Substitutions in a minibinder against a GFA family protein

The target is a GFA family protein from Parvularcula, possibly a single domain of it.

Target sequence: MSDHHVTGRCLCGAVTYEATSEHDAIGICHCTDCLRWMGGPFHGVDCKTLKTDGPVLWYRSSDHAERGSCSKCGTALFWKMIDGSHPTVTAGSLDAPEAMNGIKSHIFIDQKPGYYDFKGDAPRLTGEEVIALFMEQMKAEDA

Starting binder sequence: DNAIVFDVMEKLMLKYLKKNGGLSAKDLEDIMKEAQKELPNLSPKQEKLMKKMHKKMHAFFKV

The two are predicted to dock like this:
């Protein structure tokens, strides 16, 4: 898979970014933390690299992860691990949203409220199914 | 030997998921604390695995 170079910005333009991604499709997280932070499900573009410019407010949401927003306008822009791994940008902040060709997966579909839905046949994983995949991966890496 | 770390961590993730309807950042902290109480005498190898799992949960669950 070739890498995709993408750029984006917050609503007011004070924060800009550039990133590379191995994906041309987005992941959707329906968990309650994402719903509370964004006012809707998290539309994430998983990236390999991320370079930001401008006034990002980084909220340390856990021991290992942080969520970034514009400190001037509040636009939700980023999720990443503190160590810099797994940077993720919001699909709605892309300068060219057409660079993404649909949804690759939904996680925590069992936490999705009933007032919205998505079209398409992308896999829809419950929290239990996400845990099962995590355990399978960790056991395989330990083998 | 590592099986007990896997078993305890999976049990706790499922417990918190059922209790709270999701896995929040707070839940991951509480899971780690509870796991340490259930497994007070881990070997260095087991401790390293538990810390690795805890960190990777954040990436995997986007928390």

Every structure here is computed, and every statement about binding is inferred from those models rather than measured.

1. What happens with phenylalanine in place of the binder's Leu17 and glycine in place of Met53? Leu17, in helix 1, touches target Gly127, Glu128 and Ile131; Met53, in helix 3, lies against target Phe134, Met135 and Met138. Prediction: The modelled interface deteriorates sharply, so the starting design remains the current lead. Phe17 trades Glu128 for target Phe108 and Asp110, while Gly53 hardly reaches the target. Lost hydrophobic packing and glycine's poor fit in helices are plausible causes.

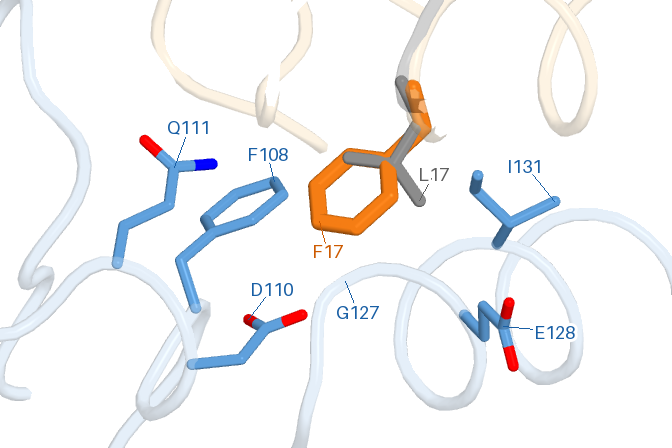
Phenylalanine in place of Leu17 near target Phe108, Asp110 and Ile131, with the old side chain gray, the new one orange and target residues blue. Each close-up shows one of several predicted models, with close polar atoms joined by dashes; only those that persist from model to model count as bonds in the text.

2. How does the binder fare with leucine in place of both Lys56 and Lys62? Lys56, in helix 3, touches target Phe134 and Met138 and pairs with Glu141. Lys62, in the tail, pairs with target Asp46, touches Trp79 and hydrogen-bonds to Thr88 and, through the backbone, Arg67. Prediction: This mutant is predicted to bind much worse. Leu56 retains only Met138, and Leu62 makes only backbone hydrogen bonds. Both salt bridges vanish along with some packing, but which loss matters is unclear.

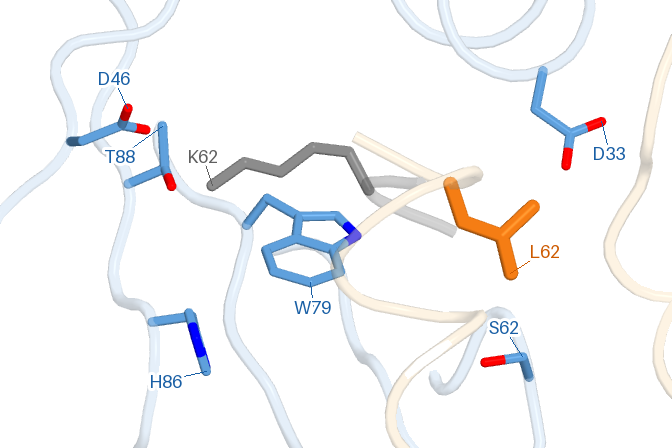
Leucine in place of Lys62, with target Asp46, Trp79 and Thr88.

3. What about isoleucine in place of the binder's Met13 and leucine in place of Gly22? Met13, in helix 1, contacts target Ile131, Phe134 and Met135; Gly22, in a loop, grazes target Gln111. Prediction: Computed binding goes down steeply. Ile13 reaches only Ile131, Leu22 gains little, and the backbone hydrogen bond from binder Ala25 to target Asp33 disappears. The loop may need glycine's flexibility, though neither substitution is tested alone.

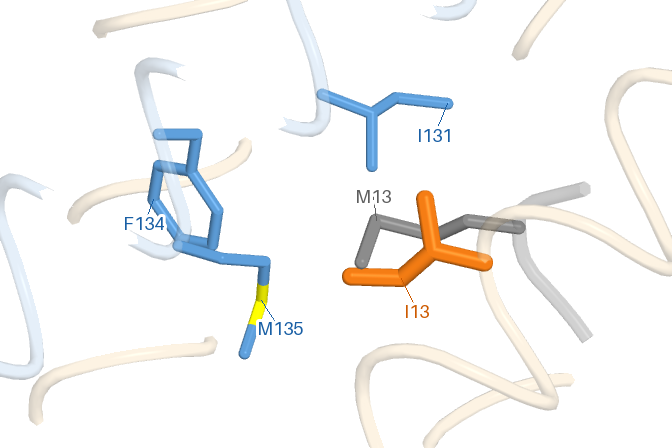
Isoleucine in place of Met13, with target Ile131, Phe134 and Met135.

4. Does it matter if the binder has asparagine in place of both Asp1 and Leu17? Asp1 has no lasting target contact, while Leu17 rests on target Gly127, Glu128 and Ile131. Prediction: The pair is predicted to be neutral and is not kept. Asn1 stays clear of the target, and Asn17 still meets Gly127 and Ile131, suggesting that this spot does not demand a hydrophobic side chain.

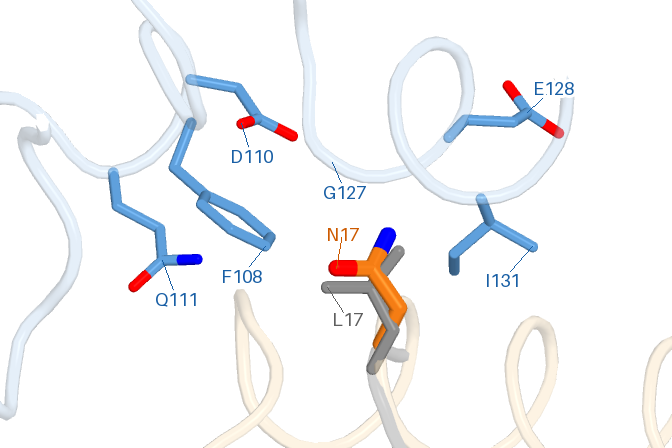
Asparagine in place of Leu17, with target Gly127, Glu128 and Ile131.

5. What follows from methionine in place of the binder's Leu17 and glutamine in place of Lys52? Leu17 sits by target Gly127, Glu128 and Ile131; Lys52, in helix 3, touches target Met138 and pairs with Glu141. Prediction: Computed binding holds about level, and the current lead stays. Met17 exchanges Glu128 for target Phe108, and Gln52 loses steady contact. The salt bridge at 52 seems dispensable, unless methionine offsets its loss.

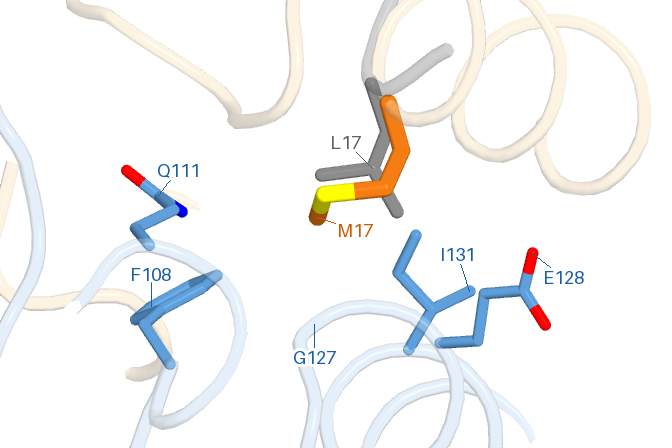
Methionine in place of Leu17, with target Phe108, Gly127 and Ile131.

6. How does binder helix 3 respond to tryptophan in place of Lys56 and leucine in place of Met57? Both original residues touch target Phe134, and Lys56 also meets Met138 and Glu141. Prediction: The modelled interface deteriorates, so neither is adopted. Trp56 keeps the same neighbours without the salt bridge, and Leu57 still touches Phe134. Binder Phe60 loses target Val130 and Leu133, and binder Phe61 loses Phe134, perhaps because the new shapes displace these rings.

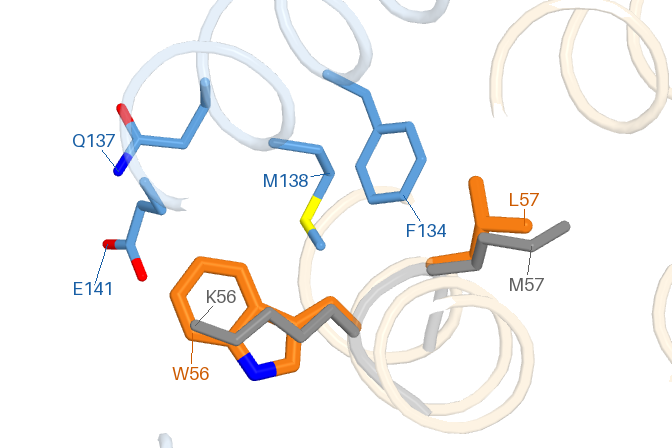
Tryptophan in place of Lys56 and leucine in place of Met57, with target Phe134, Met138 and Glu141.

7. What if helix 3 carries arginine in place of Lys52, glutamine in place of His58 and isoleucine in place of Phe61? Lys52 meets target Met138 and Glu141, His58 target His64 and Met81, and Phe61 target Phe108, Val130, Ile131 and Phe134. Prediction: The mutant is predicted to bind about as well and is set aside. Arg52 preserves lysine's contacts, Gln58 hydrogen-bonds to target Ser62 and the His64 backbone, and Ile61 retains only Phe108. Polar gains may balance lost packing.

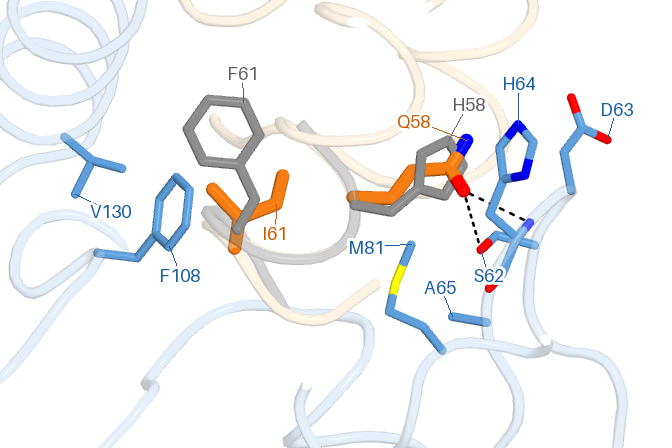
Glutamine in place of His58 and isoleucine in place of Phe61, with target Ser62, His64, Met81 and Phe108.

8. What comes of tyrosine in place of the binder's Phe6 and leucine in place of His58? Phe6, in helix 1, lies against target Met135, Met138, Lys139 and Asp142; His58 touches target His64 and Met81. Prediction: The combination is predicted to be strongly deleterious. Both new residues keep those neighbours, and Tyr6 adds hydrogen bonds to Asp142 and the Met138 backbone. Binder Met13, Ala25 and Lys55 lose contacts, but the cause is uncertain; position 58 may prefer a polar side chain.

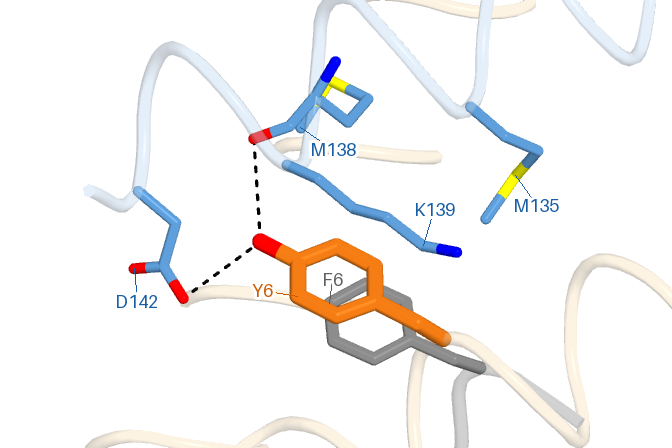
Tyrosine in place of Phe6, with target Met135, Met138, Lys139 and Asp142.

9. What is the effect of isoleucine in place of Met57 and leucine in place of Phe60, both in binder helix 3? Met57 touches target Phe134, and Phe60 spans target Val130, Leu133, Phe134 and Gln137. Prediction: Computed binding goes down heavily, leaving the current lead unchanged. Ile57 keeps Phe134, but Leu60 loses Leu133 and Gln137, and binder Phe61 slips off Phe134. Branched side chains may cover this hydrophobic face less well than flexible methionine and a broad ring.

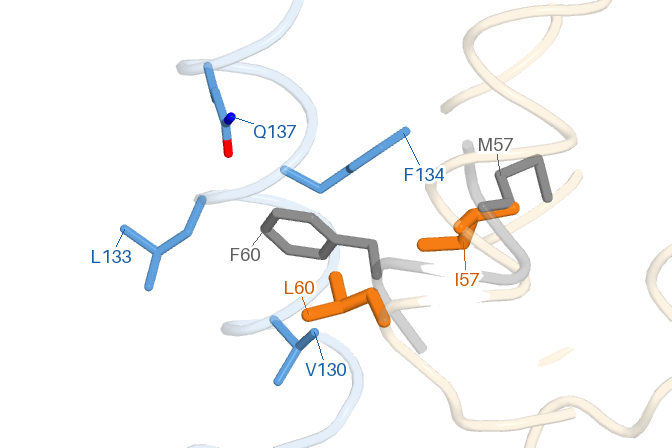
Leucine in place of Phe60 and isoleucine in place of Met57, with target Val130, Leu133, Phe134 and Gln137.

10. How does a mutant fare with tyrosine in place of Leu17, methionine in place of Lys56 and arginine in place of Lys62? Leu17 meets target Gly127, Glu128 and Ile131; Lys56, target Phe134, Met138 and Glu141; and Lys62, target Asp46, Arg67, Trp79 and Thr88. Prediction: The modelled interface improves, and all three enter the current lead. Tyr17 reaches target Phe108 and hydrogen-bonds to Asp110 and Gln111. Met56 touches only Met138, while Arg62 keeps lysine's partners and adds target Cys29. Tyrosine's ring and hydroxyl plausibly suit this mixed surface, but the credit cannot be divided.

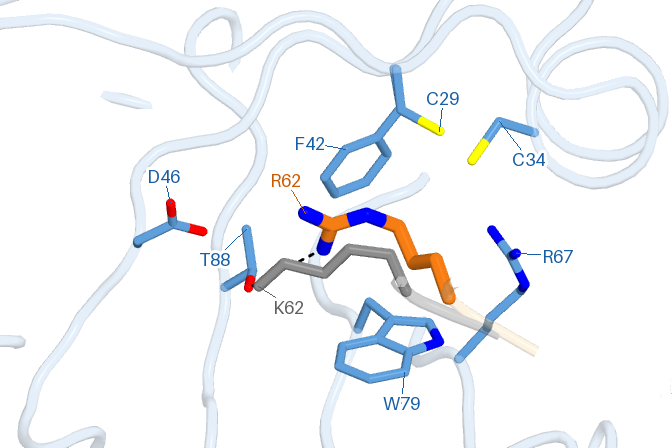
Arginine in place of Lys62, with target Cys29, Asp46, Arg67, Trp79 and Thr88.

11. What about proline in place of Ile4, in binder helix 1, and arginine in place of Lys45, in helix 3? Neither original residue consistently touches the target. Prediction: Computed binding is essentially unchanged, and neither is kept. Pro4 makes no steady contact, while Arg45 pairs with target Asp142. A salt bridge at the rim probably competes with water and yields little.

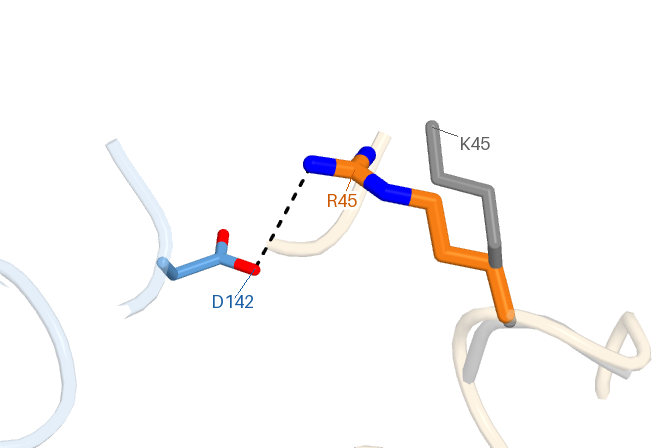
Arginine in place of Lys45, with target Asp142.

12. What happens with glycine in place of the binder's Asp1 and leucine in place of Phe6? Asp1 has no steady partner; Phe6 contacts target Met135, Met138, Lys139 and Asp142. Prediction: These substitutions are predicted to be neutral, and the current lead stands. Gly1 remains free, and Leu6 gives up only Asp142. A smaller hydrophobic side chain apparently covers the methionines well enough.

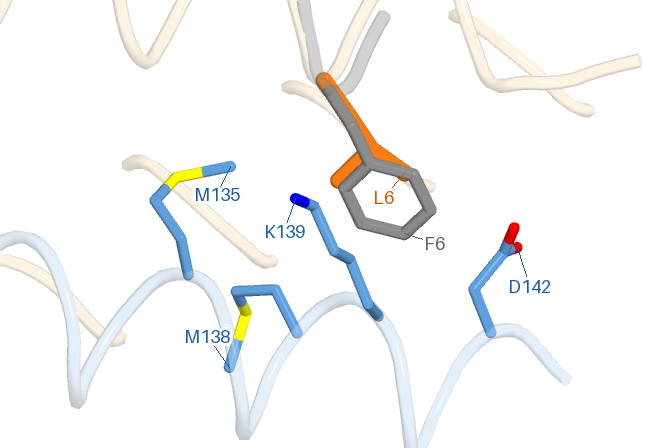
Leucine in place of Phe6, with target Met135, Met138, Lys139 and Asp142.

13. How does the current lead respond to threonine in place of Asn2 and arginine in place of Met56? Asn2, in helix 1, hydrogen-bonds to target Asp142, and Met56 rests on target Met138. Prediction: The mutant is predicted to bind worse and is dropped. Thr2 keeps the hydrogen bond, while Arg56 adds target Phe134 and a salt bridge to Glu141. The contacts do not explain the decline, although placing a charge against hydrophobic residues may carry a cost.

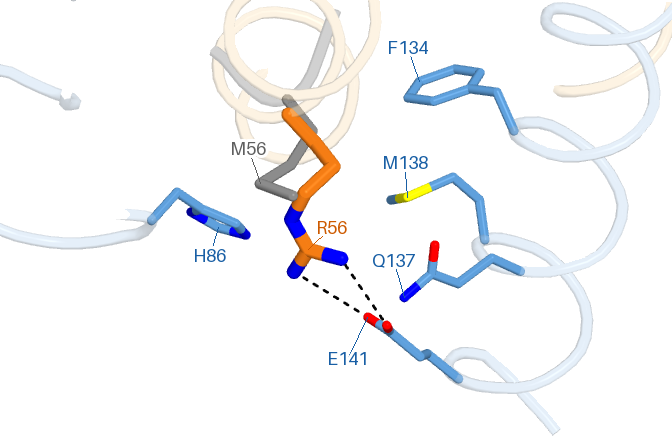
Arginine in place of Met56, with target Phe134, Met138 and Glu141.

14. What if the binder's loops carry isoleucine in place of Leu23 and proline in place of Arg62? Leu23 now lacks steady contact; Arg62 engages target Cys29, Asp46, Arg67, Trp79 and Thr88. Prediction: The modelled interface is about as good, so the current lead stays. Ile23 remains unengaged. Pro62 loses the salt bridge but keeps the backbone bond to Arg67 and nestles against Trp79 and target Phe108. Its rigidity and packing may compensate, so charge here seems optional.

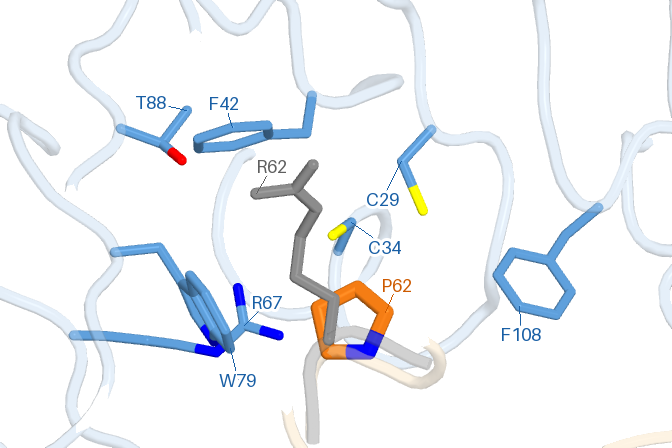
Proline in place of Arg62, with target Arg67, Trp79 and Phe108.

15. What results from arginine in place of both Glu29 and Lys55 in the binder? Glu29, in helix 2, sits near the like charge of target Asp63. Lys55, in helix 3, touches target His64 and Met81 and pairs with Asp83. Prediction: Computed binding goes up, and both join the current lead. Arg29 forms a salt bridge with Asp63, while Arg55 keeps His64 and Asp83 but loses Met81. Relief of repulsion is the likeliest reason, though the substitutions are not separated.

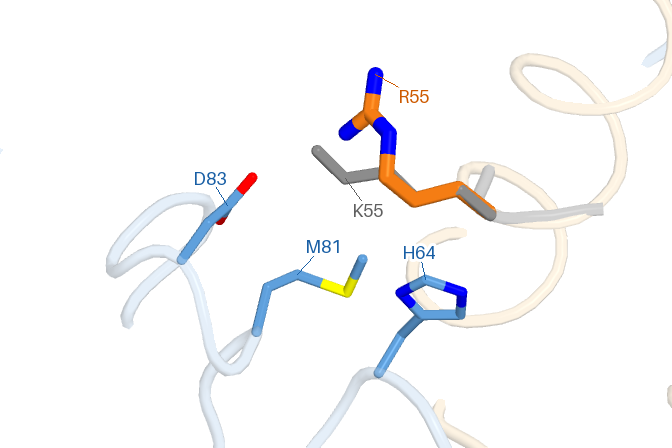
Arginine in place of Lys55, with target His64, Met81 and Asp83.

16. What do threonine in place of Asn2 and proline in place of Ile4 do to the start of binder helix 1? Asn2 hydrogen-bonds to target Asp142; Ile4 has no steady partner. Prediction: The mutant is predicted to bind much the same and is not adopted. Thr2 preserves the bond and Pro4 stays clear. Threonine's apparent harmlessness points to Arg56 as the likelier liability in mutant 13.

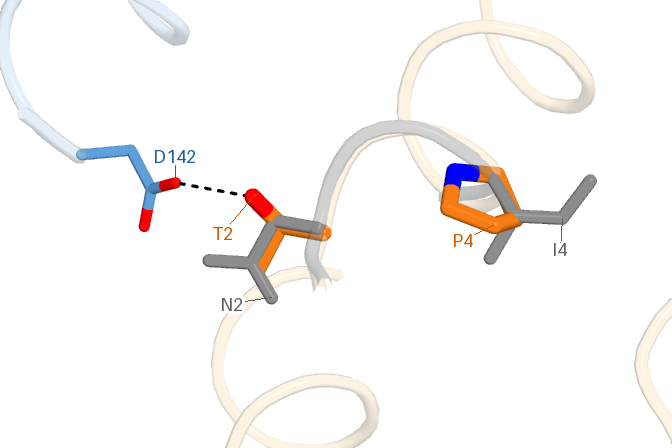
Threonine in place of Asn2 and proline in place of Ile4, with target Asp142.

17. What happens with isoleucine in place of the binder's Met13 and tyrosine in place of His54? Met13 now touches target Ile131 and Phe134; His54, in helix 3, only brushes target His64. Prediction: The pair is predicted to be beneficial and is kept. Ile13 retains both neighbours, while Tyr54 lies against His64 and hydrogen-bonds to target Asp63. Tyrosine's longer reach probably helps. Isoleucine's acceptability here also casts suspicion on Leu22 in mutant 3, although the background differs.

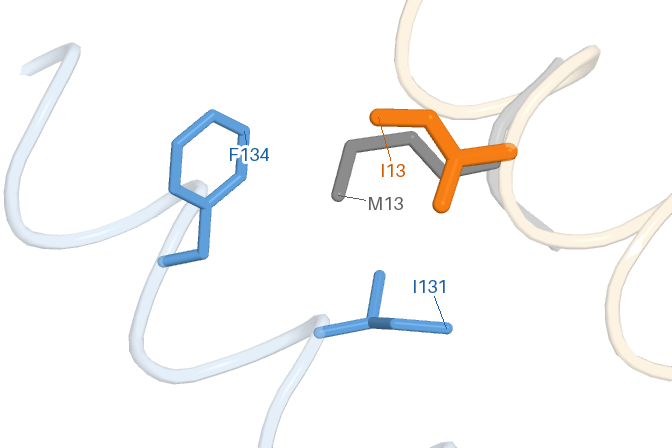
Isoleucine in place of Met13, with target Ile131 and Phe134.

Mutant 17 is the best design overall and is predicted to bind far better than the start, with a confidently modelled interface. It carries Ile13, Tyr17, Arg29, Tyr54, Arg55, Met56 and Arg62.

Final binder sequence: DNAIVFDVMEKLILKYYKKNGGLSAKDLRDIMKEAQKELPNLSPKQEKLMKKMYRMMHAFFRV

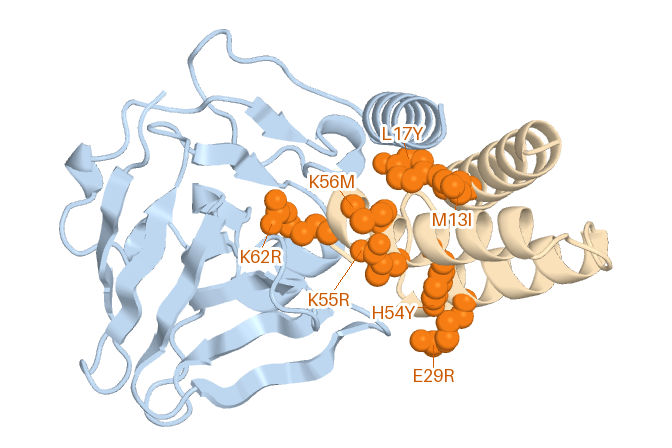
The final complex, with the target pale blue, the binder pale orange and side chains that differ from the start as orange spheres.

The predictions favor hydrophobic cover for the target helix running through Ile131, Phe134, Met135 and Met138, supplied by binder Phe6, Ile13, Met53, Met56, Met57, Phe60 and Phe61. Leucine appears adequate at 6, and methionine preferable to arginine at 56. At the edges, they favor tyrosines that both pack and hydrogen-bond: binder 17 against target Phe108, Asp110 and Gln111, and binder 54 against target Asp63 and His64.

They also favor arginine at binder 29 and 55, near target Asp63 and Asp83, although those salt bridges do not persist in the final model. Binder 58 suits a polar residue beside target His64, and 62 takes arginine or proline against target Trp79, with a backbone bond to Arg67. The models argue against an acid at binder 29 and, on evidence from combined substitutions only, against glycine at 53, leucine at 22, 58 or 60, and branched side chains at 57. Extra polar contacts to target Glu141 or Asp142 bring no evident predicted gain.